The starting design was an antibody Fv directed at an acyl carrier protein from Dialister, and it had no reliably predicted way of sitting on that target. All structures and binding outcomes here were computed, not measured.

Target: MQDKIADLLKDINGKDRISDFNMDLFENDMLDSLGIAQLVAALEENFNIEIDPEDILPENFSTINEISALVRKYMA

Starting Fv: VH: QVQLVESGPALVKPTQTLTLTCSFSGFSLSTSGVAISWIRQPPGKALEWLALIDYRDRKIYSSSLKTRLTISKDTSKSQVVLTMTNMDPVDTATYYCARAEHDIPYIEFLYSLWGRGTLVTVSS VL: QPVLTQPPSASGTPGQRVTISCSGSSSRLIGHHLSWYQQVPGTAPKLLIYGNDKRPSGVPDRFSGSKSATSASLAISGLQSEDEADYYCAALDSRGGLPSVFGGGTKLTVL

Here is the predicted structure of the unmutated complex.
């Protein structure tokens, strides 16, 4: 799951693929508001889920591991 | 002075292609987090977002108009260009360009700076 | 089809408080990324509120925003004649990957 999220982020931000899944994505300029909008669309498509806007919070997108936890919440 | 100015034809005939230029000054589209959007407003109607291009050359289009729109930038000229094909009288509107910036932690785009707009009339 | 719905008009007298509502066609649009724009007739829109309830520098504190799960509200206290304008809510549509969706607008008349 985390590897797929890293691939999606690379497609969105055009930067090198992230290997440290605990790296803060905002502090390292790997994700921004446009990136979150695109990532949510990609996550919903690739994992066949529908993410509630109430869960689209900065703390849920700060690392790949946080994004993975968010996706797992919707796959149960 | 930080500003944007829209330019293009005031009158376009149905089926023609519209080309609009947003010329900006006092900031750079190379700055992290900066983007330019095109937003239109038919007379007496609501604002409608059309397209965005950002500092990384990421491009997003309105889903209903995606096949008709192309956005590009020339950072060295401080310009963003929008083309819209197959114009129709319903496309008559004031067209704005606006500087978009995102605000983490709020996960939104803020249009803090707008051009004055240019009226485009589509009529035979 | 994401839609932000506003009443088409609102009115008040000078000194009064007026509120303008904004509701989403689904909960996906109304979250913590809602903004408001003021458009004086014949001019471009101006950012008034961001992040549901924050004011940019230069916006008077008589303008305030609030939000619930499916709706948002702009409040204008101490209404003044220069507040007569069109008001638009806006949000990011994460499902569609769209940076901005605008409401239908509310024409505020100061009586």
């Amino acid at each position: 799951m985390q590897d797929k999220i890293a691939d999606l982020l690379k497609d969105i931000n055009g930067k090198d693929r992230i290997s440290d899944f605990n790296m803060d994505l905002f502090e390292n300029d790997m994700l921004d508001s446009l990136g979150i909008a695109q990532l949510v669309a990609a996550l919903e498509e690739n994992f066949n889920i529908e993410i509630d806007p109430e869960d689209i919070l900065p703390e849920n997108f700060s690392t790949i591991n946080e994004i993975s936890a968010l996706v797992r919440k919707y796959m149960a | 002075q930080v500003q944007l100015v829209e330019s293009g034809p005031a009158l376009v005939k149905p089926t023609q292609t519209l080309t609009l230029t947003c010329s900006f000054s006092g900031f750079s589209l190379s700055t992290s987090g900066v983007a330019i959007s095109w937003i239109r407003q038919p007379p007496g109607k609501a604002l409608e977002w059309l397209a965005l291009i950002d500092y990384r050359d990421r491009k997003i289009y309105s889903s209903s108009l995606k096949t008709r729109l192309t956005i590009s930038k020339d950072t060295s000229k401080s310009q963003v260009v929008l083309t819209m094909t197959n114009m129709d009288p319903v496309d008559t509107a004031t067209y704005y360009c606006a500087r978009a910036e995102h605000d983490i932690p709020y996960i939104e785009f803020l249009y803090s700076l707008w051009g004055r707009g240019t009226l485009v009339t589509v009529s035979s | 089809q994401p839609v932000l719905t506003q009443p088409p008009s609102a009115s008040g007298t000078p000194g009064q408080r007026v509120t303008i509502s904004c509701s989403g066609s689904s909960s996906r649009l109304i979250g913590h990324h809602l903004s408001w724009y003021q458009q004086v007739p014949g001019t471009a829109p101006k950012l008034l509120i961001y992040g549901n309830d924050k004011r940019p520098s230069g916006v008077p504190d008589r303008f305030s925003g609030s939000k619930s799960a499916t709706s948002a509200s702009l409040a204008i206290s101490g209404l003044q004649s220069e507040d007569e304008a069109d008001y638009y809510c806006a949000a990011l549509d994460s499902r569609g990957g769209l940076p901005s969706v605008f409401g239908g607008g509310t024409k505020l008349t100061v009586l």

Numbering is sequential along each chain. H: and L: mark the heavy and light chains, and unprefixed residues belong to the target. Each step modified the baseline, the best design up to that point.

## Step 1

In a word, the prediction for H:R56K/H:P105E/L:S94V was "better". A defined pose appeared, with L:V94 in CDR-L3 against V40 and I56, plausibly giving a hydrophobic anchor that serine could not. H:K56 in CDR-H2 hydrogen-bonded to the D29 backbone despite the like charge of nearby K15, and H:E105 only grazed P58. All three swaps were carried forward, their separate effects unknown.

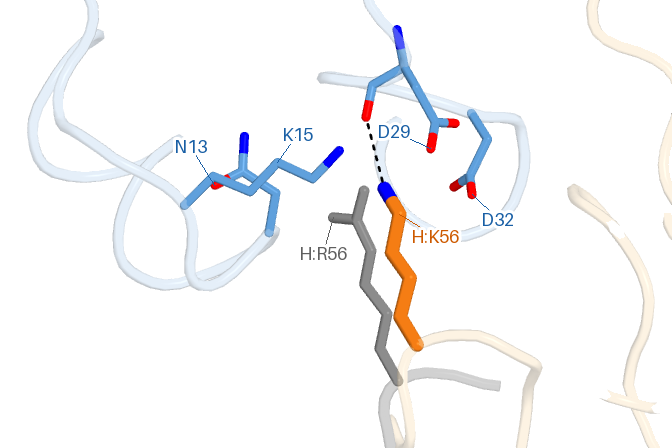
H:R56K near N13, K15, D29 and D32, with the old side chain gray, the new one orange and target residues blue. Throughout, dashed lines are the polar contacts of just the one model drawn; the description keeps to bonds found in a majority of the models.

## Step 2

For target binding, H:Y55T/L:V94W/L:G97N was predicted to be inferior to the baseline. Tryptophan extended the L:94 contact to I36 and A37, but H:T55 lacked the tyrosine's hydrogen bond to D29, and L:N97 stayed marginal. H:K56 traded D29 for a D32 salt bridge, while L:R95 lost its bridge to E44. The bulky ring may have displaced its neighbours.

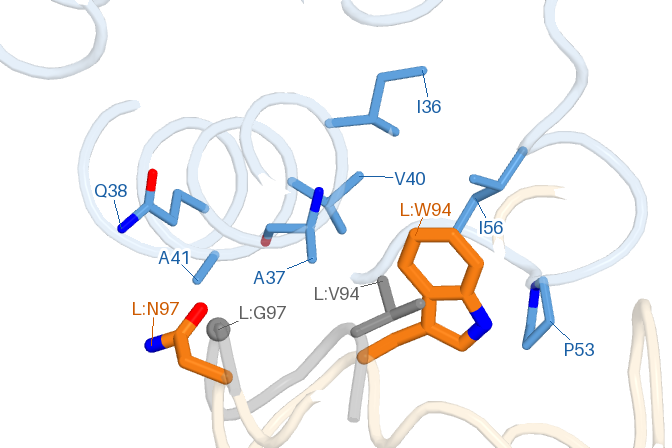
L:V94W/L:G97N beside I36, A37, Q38, V40 and I56.

## Step 3

H:H102F/H:I107M/L:R28Q was annotated as lowering predicted affinity. The model could no longer place the Fv reliably. In CDR-H3, H:H102 had rested on D32 and S33, and H:I107 on a patch including I36, L57 and P58. L:R28 in CDR-L1 had formed a salt bridge with E44, which neutral glutamine cannot do. Any of these changes could have been responsible.

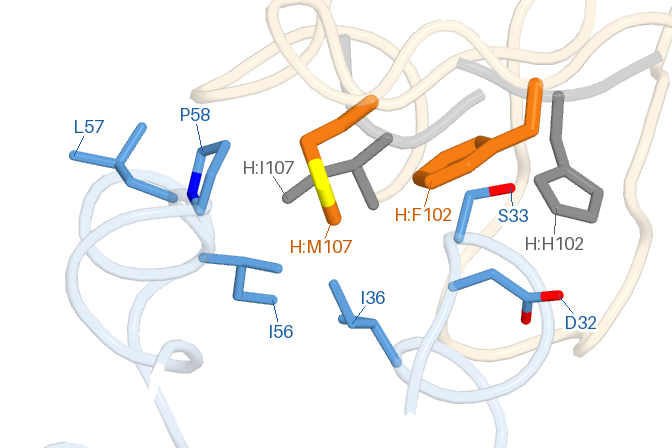
H:I107M/H:H102F with D32, S33, I36, L57 and P58.

## Step 4

With H:K56R/H:E108N/H:F109I/L:R95K in place, the binder outperformed the baseline in the prediction. L:K95 kept the E44 salt bridge, gave up E50, lay along V40 and P53, and bonded to the I51 backbone. H:N108 made a backbone hydrogen bond to S33, perhaps helped by removing a negative charge near this acidic target. The restored H:R56 reached N13, while H:I109 touched L34 more lightly than phenylalanine had. The whole set was kept.

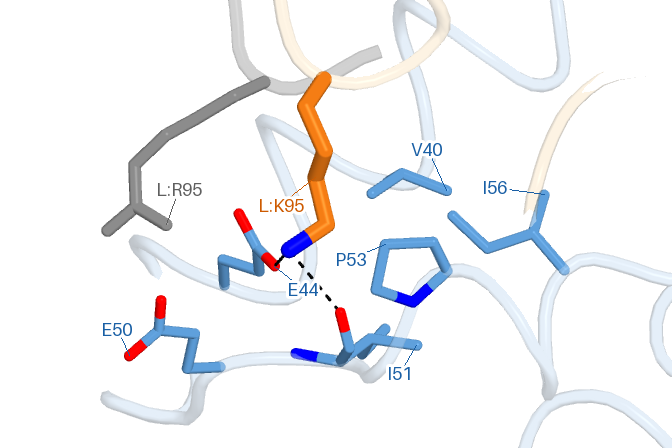
L:R95K among V40, E44, E50, I51 and P53.

## Step 5

The computed verdict on H:Y106N/L:V94S/L:K95R was "worse". Both light-chain swaps restored starting residues. Small, polar L:S94 kept A37 but left V40 and I56, and L:R95 merely brushed E50 in place of the lysine's contacts. Neither residue at H:106 engaged the target steadily, so the CDR-L3 losses seemed the likelier cause.

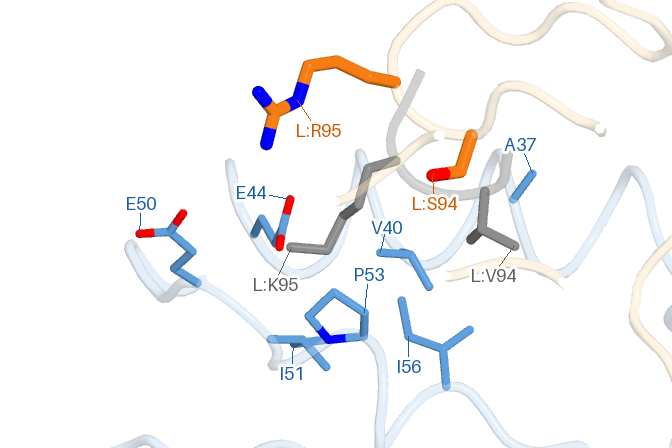
L:K95R/L:V94S near A37, V40, E44, E50 and I56.

## Step 6

H:S32A/H:R56K/L:G31F left modelled binding on par with the baseline. Alanine removed the CDR-H1 hydroxyl that had bonded to D29, while H:K56 moved from N13 to the D29 backbone, possibly compensating. L:F31 found no steady partner where glycine had skimmed P53. The swaps were not kept.

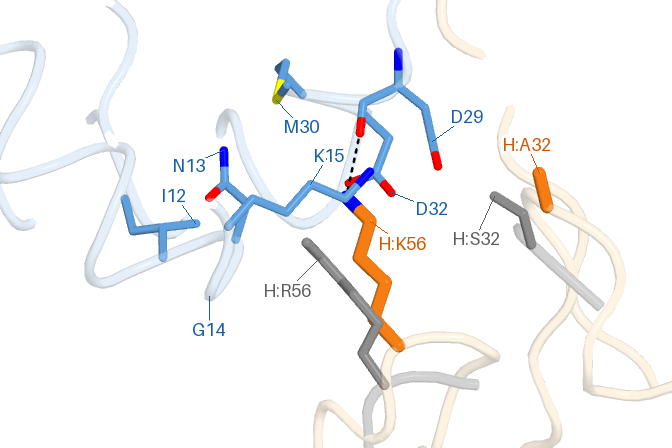
H:R56K/H:S32A beside N13, K15 and D29.

## Step 7

H:Y55N/L:I30P/L:G96H was classed as raising predicted affinity. The swapped residues themselves did little: H:N55 gave up the D29 hydrogen bond, L:P30 left E54, and L:H96 just reached A41. Elsewhere, however, L:H32 gained a hydrogen bond to E54 and contact with L57, and framework L:K67 formed a salt bridge with E54. Proline may have reshaped CDR-L1 to allow this. The trio entered the baseline.

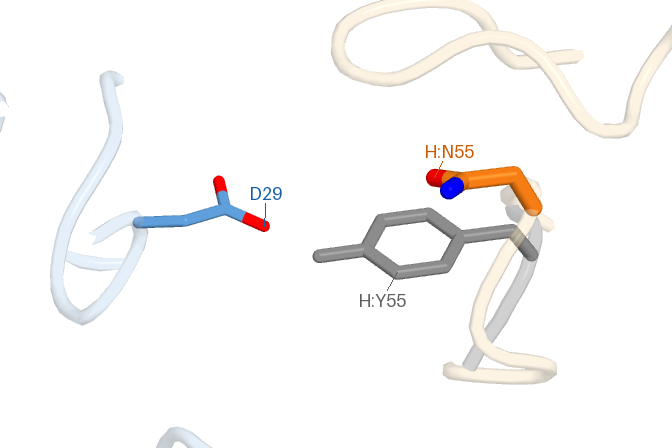
H:Y55N next to D29.

## Step 8

Carrying H:Y106I/H:N108D/L:P99H, the binder was predicted to fall far short of the baseline. The backbone hydrogen bond to S33 shifted from H:108 to H:106, and L:H99 lost the proline's nonpolar contact with L34. Aspartate also returned a negative charge to H:108. Either that charge or the uncovering of L34 could have been costly.

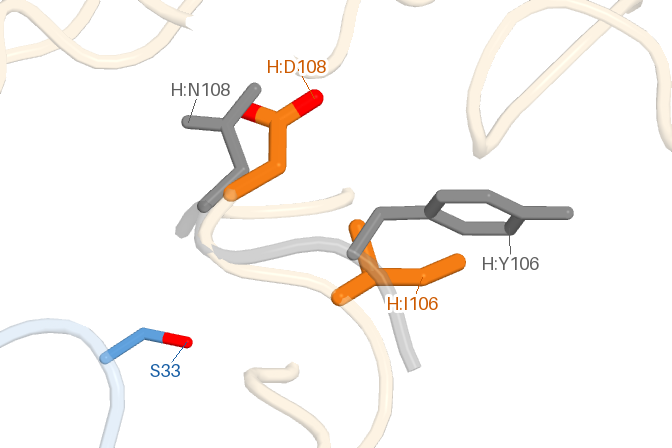
H:Y106I/H:N108D around S33.

## Step 9

For L:G97W alone, the one-word prediction was "worse". Glycine had only skirted A37, Q38 and A41, whereas tryptophan pressed against A37 and Q38 and bonded to the L34 backbone. Meanwhile H:H102 lost contact with D32. The added contacts did not pay off, perhaps because CDR-L3 needed glycine's flexibility or small size beside this helix.

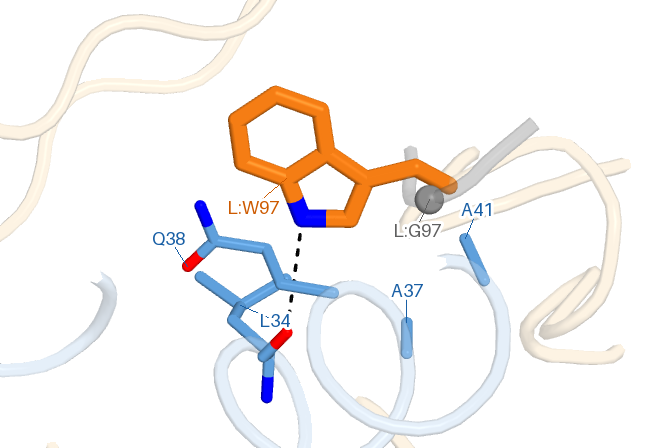
L:G97W against L34, A37, Q38 and A41.

## Step 10

H:R56I/H:H102G/L:L92Y/L:V94L made the binder a weaker predicted partner than the baseline. L:Y92 gained a hydrogen bond to the S33 backbone, and L:L94 stayed on V40 and I56. However, H:I56 could not hydrogen-bond to N13, and glycine stripped H:102 of its hold on D32, S33 and L34. Those losses apparently outweighed the gains.

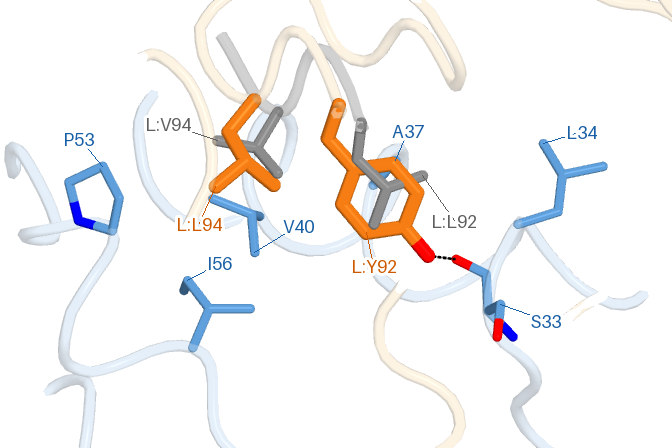
L:V94L/L:L92Y with S33, A37, V40, P53 and I56.

## Step 11

The computed annotation for H:H102Q was affinity-enhancing. Histidine had bonded to the S33 backbone, and glutamine bonded to the backbones of both S33 and L34 while staying against D32. L:L92 also settled onto A37. A flexible amide probably suited the backbone groups exposed at the start of this helix better than a rigid ring did. This swap was carried forward.

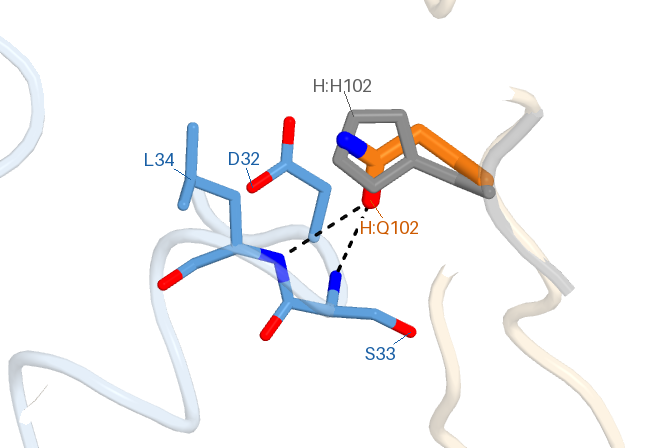
H:H102Q at D32, S33 and L34.

## Step 12

With H:V34M/L:P30A/L:G97N in place, the binder underperformed the baseline in the model. H:34 stayed off the target and L:N97 was peripheral. L:A30 now touched E54, but L:H32 lost its hydrogen bond there and L:R28 lost its salt bridge to E50. This fitted the idea that proline had organised CDR-L1, though the glycine swap may also have mattered.

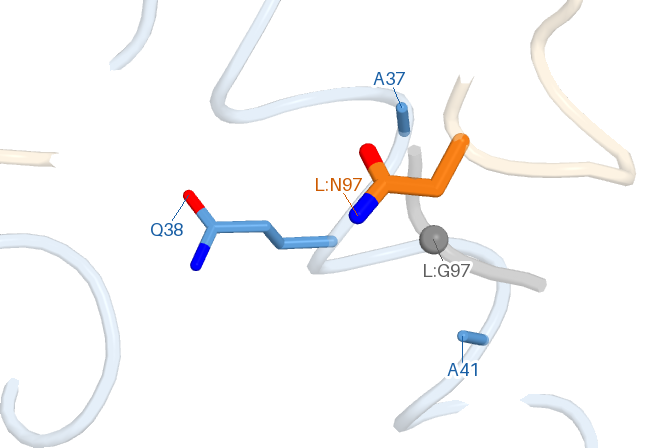
L:G97N near A37, Q38 and A41.

## Step 13

H:D54G/H:I107V/H:N108T/L:G97A came out far worse in the prediction. At the swapped positions, H:V107 still covered the hydrophobic patch, H:T108 kept the backbone bond to S33, and H:54 and L:97 remained marginal. Nearby, H:D103 lost its backbone bond to S33 and H:I104 left D32. That suggested a shift in CDR-H3, but the contacts did not explain so large a drop.

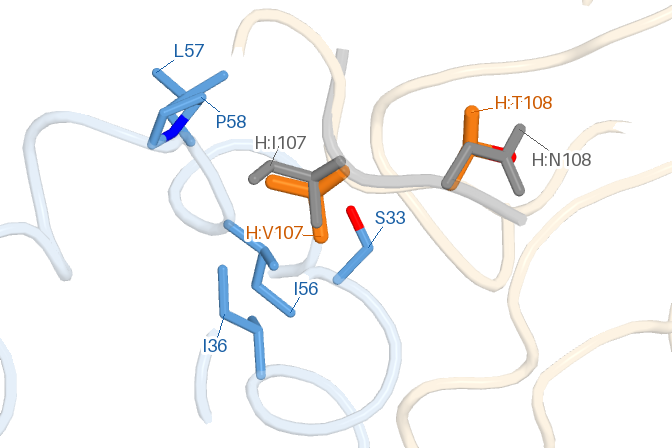
H:I107V/H:N108T with S33, I36, I56, L57 and P58.

## Step 14

For binding, H:I60E/H:I107T/H:I109G was expected to be far inferior to the baseline. No dependable pose remained. H:I60 and H:I109 had both lain against L34, and H:I107 against I36, L57 and P58. Replacing them with a charge, a small polar side chain and glycine probably removed too much hydrophobic contact at once.

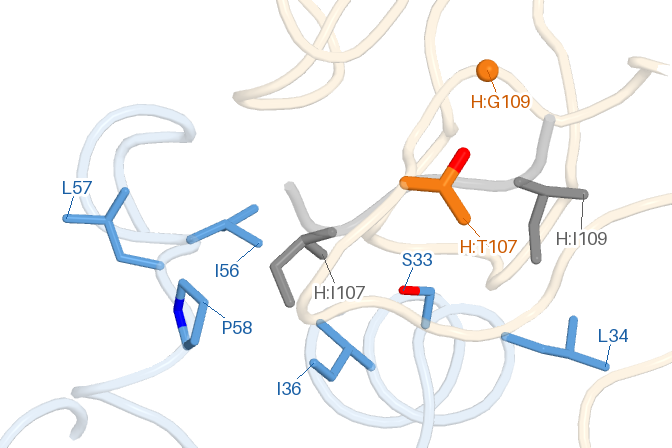
H:I107T/H:I109G laid onto the earlier design's pose, near L34, I36, L57 and P58.

## Step 15

H:D54N/H:R58Y/L:R28K/L:L98G was labelled affinity-reducing by the prediction. H:Y58 lay against Q38, giving up the arginine's D32 salt bridge and L34 contact. The shorter L:K28 lost E50 and P53 despite keeping its charge. H:54 and L:98 touched only lightly before and after, so the lost arginine contacts were the likeliest explanation.

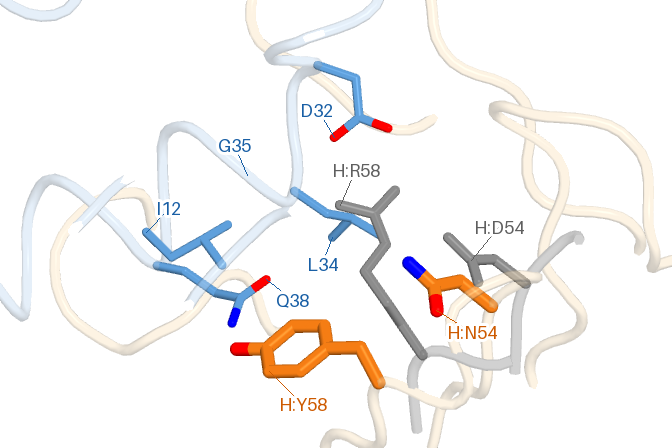
H:R58Y/H:D54N near D32, L34 and Q38.

## Step 16

With H:I60Q/H:I107L/L:G31I/L:G97T, modelled binding trailed the baseline. H:Q60 exchanged L34 contact for a hydrogen bond to Q38, H:L107 traded L57 for I56, and L:T97 leaned on A37 and Q38. L:I31 made no steady contact, while its neighbours L:R28 and L:H32 loosened from E50, E54 and L57. Weaker L34 cover and a disturbed CDR-L1 were both plausible causes.

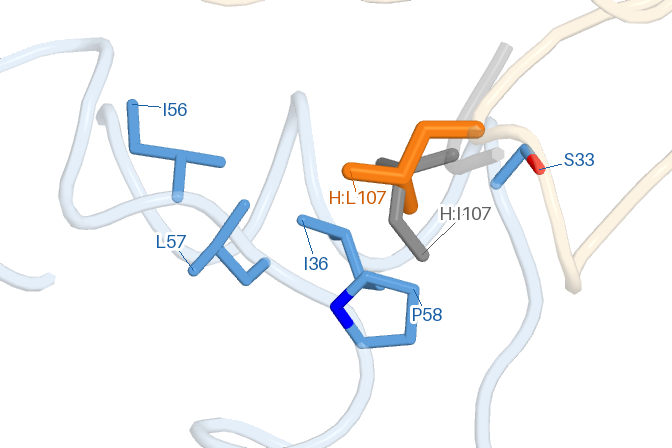
H:I107L among I36, I56, L57 and P58.

## Step 17

H:I107T on its own was, in a word, neutral for predicted binding. Threonine, branched like isoleucine, kept I36 but released L57 and P58, and L:R28 lost its E50 salt bridge. Full coverage of the patch thus seemed dispensable, and the collapse in step 14 presumably required the swaps facing L34. The baseline retained isoleucine.

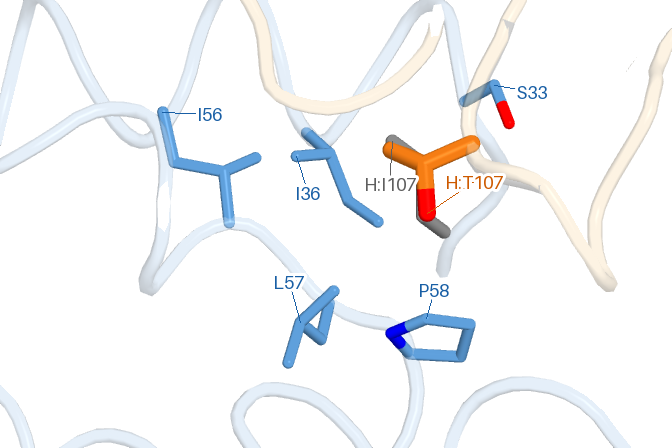
H:I107T beside I36, L57 and P58.

## Step 18

H:R56N/H:R58H/H:I107S presumably bound less well than the baseline, going by the model. H:N56 removed the like charge near K15. H:H58 kept L34 and bonded to Q38 but lost the D32 salt bridge, and H:S107, lacking threonine's methyl group, lost even I36. Either loss could have outweighed the reduced repulsion.

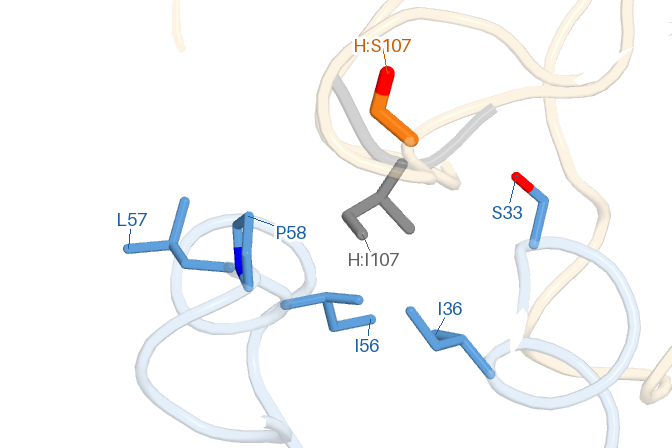
H:I107S near S33, I36, L57 and P58.

## The resulting design

The best design overall came from step 11 and combined the swaps of steps 1, 4, 7 and 11, with H:56 back at arginine. Its interface was confidently modelled, and its predicted binding was far better than the start's.

Final Fv: VH: QVQLVESGPALVKPTQTLTLTCSFSGFSLSTSGVAISWIRQPPGKALEWLALIDNRDRKIYSSSLKTRLTISKDTSKSQVVLTMTNMDPVDTATYYCARAEQDIEYINILYSLWGRGTLVTVSS VL: QPVLTQPPSASGTPGQRVTISCSGSSSRLPGHHLSWYQQVPGTAPKLLIYGNDKRPSGVPDRFSGSKSATSASLAISGLQSEDEADYYCAALDVKHGLPSVFGGGTKLTVL

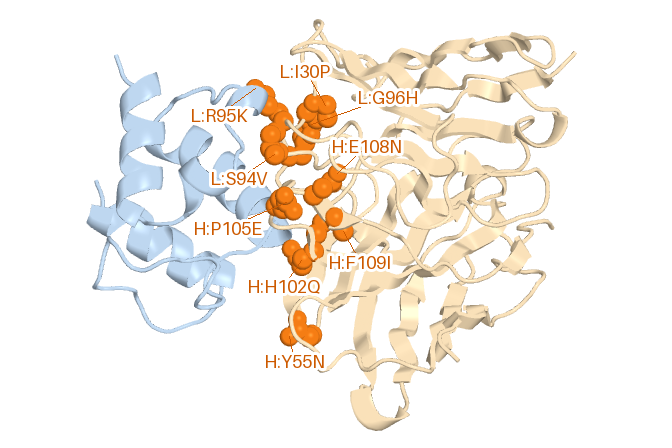
The whole final complex, with the target pale blue, the binder pale orange and side chains that differ from the start as orange spheres.

## What the target wanted

The predictions favored a polar grip on D32, S33 and L34, surrounded by nonpolar contact. H:Q102, the only improvement isolated by a single swap, bonded to the target backbone, while H:D103 and H:N108 held S33 through their own backbones. H:I60, H:I109 and L:P99 covered L34, and H:I104 met F26 and D32. A modest hydrophobic side chain, L:V94, suited V40 and I56. H:107 accepted isoleucine or threonine, both of which reached I36.

Around this core, the models favored positive or hydrogen-bonding partners for the acidic residues: H:R58 for D32, L:R28 and L:K95 for E50, and L:H32 and L:K67 for E54, possibly supported by L:P30.

They argued against tryptophan at L:97, and no design that replaced this glycine improved. On evidence from combined swaps only, they also disfavored uncovering L34, replacing H:R58 or L:R28, and putting an acid at H:108. Additional contacts alone did not guarantee better predicted binding.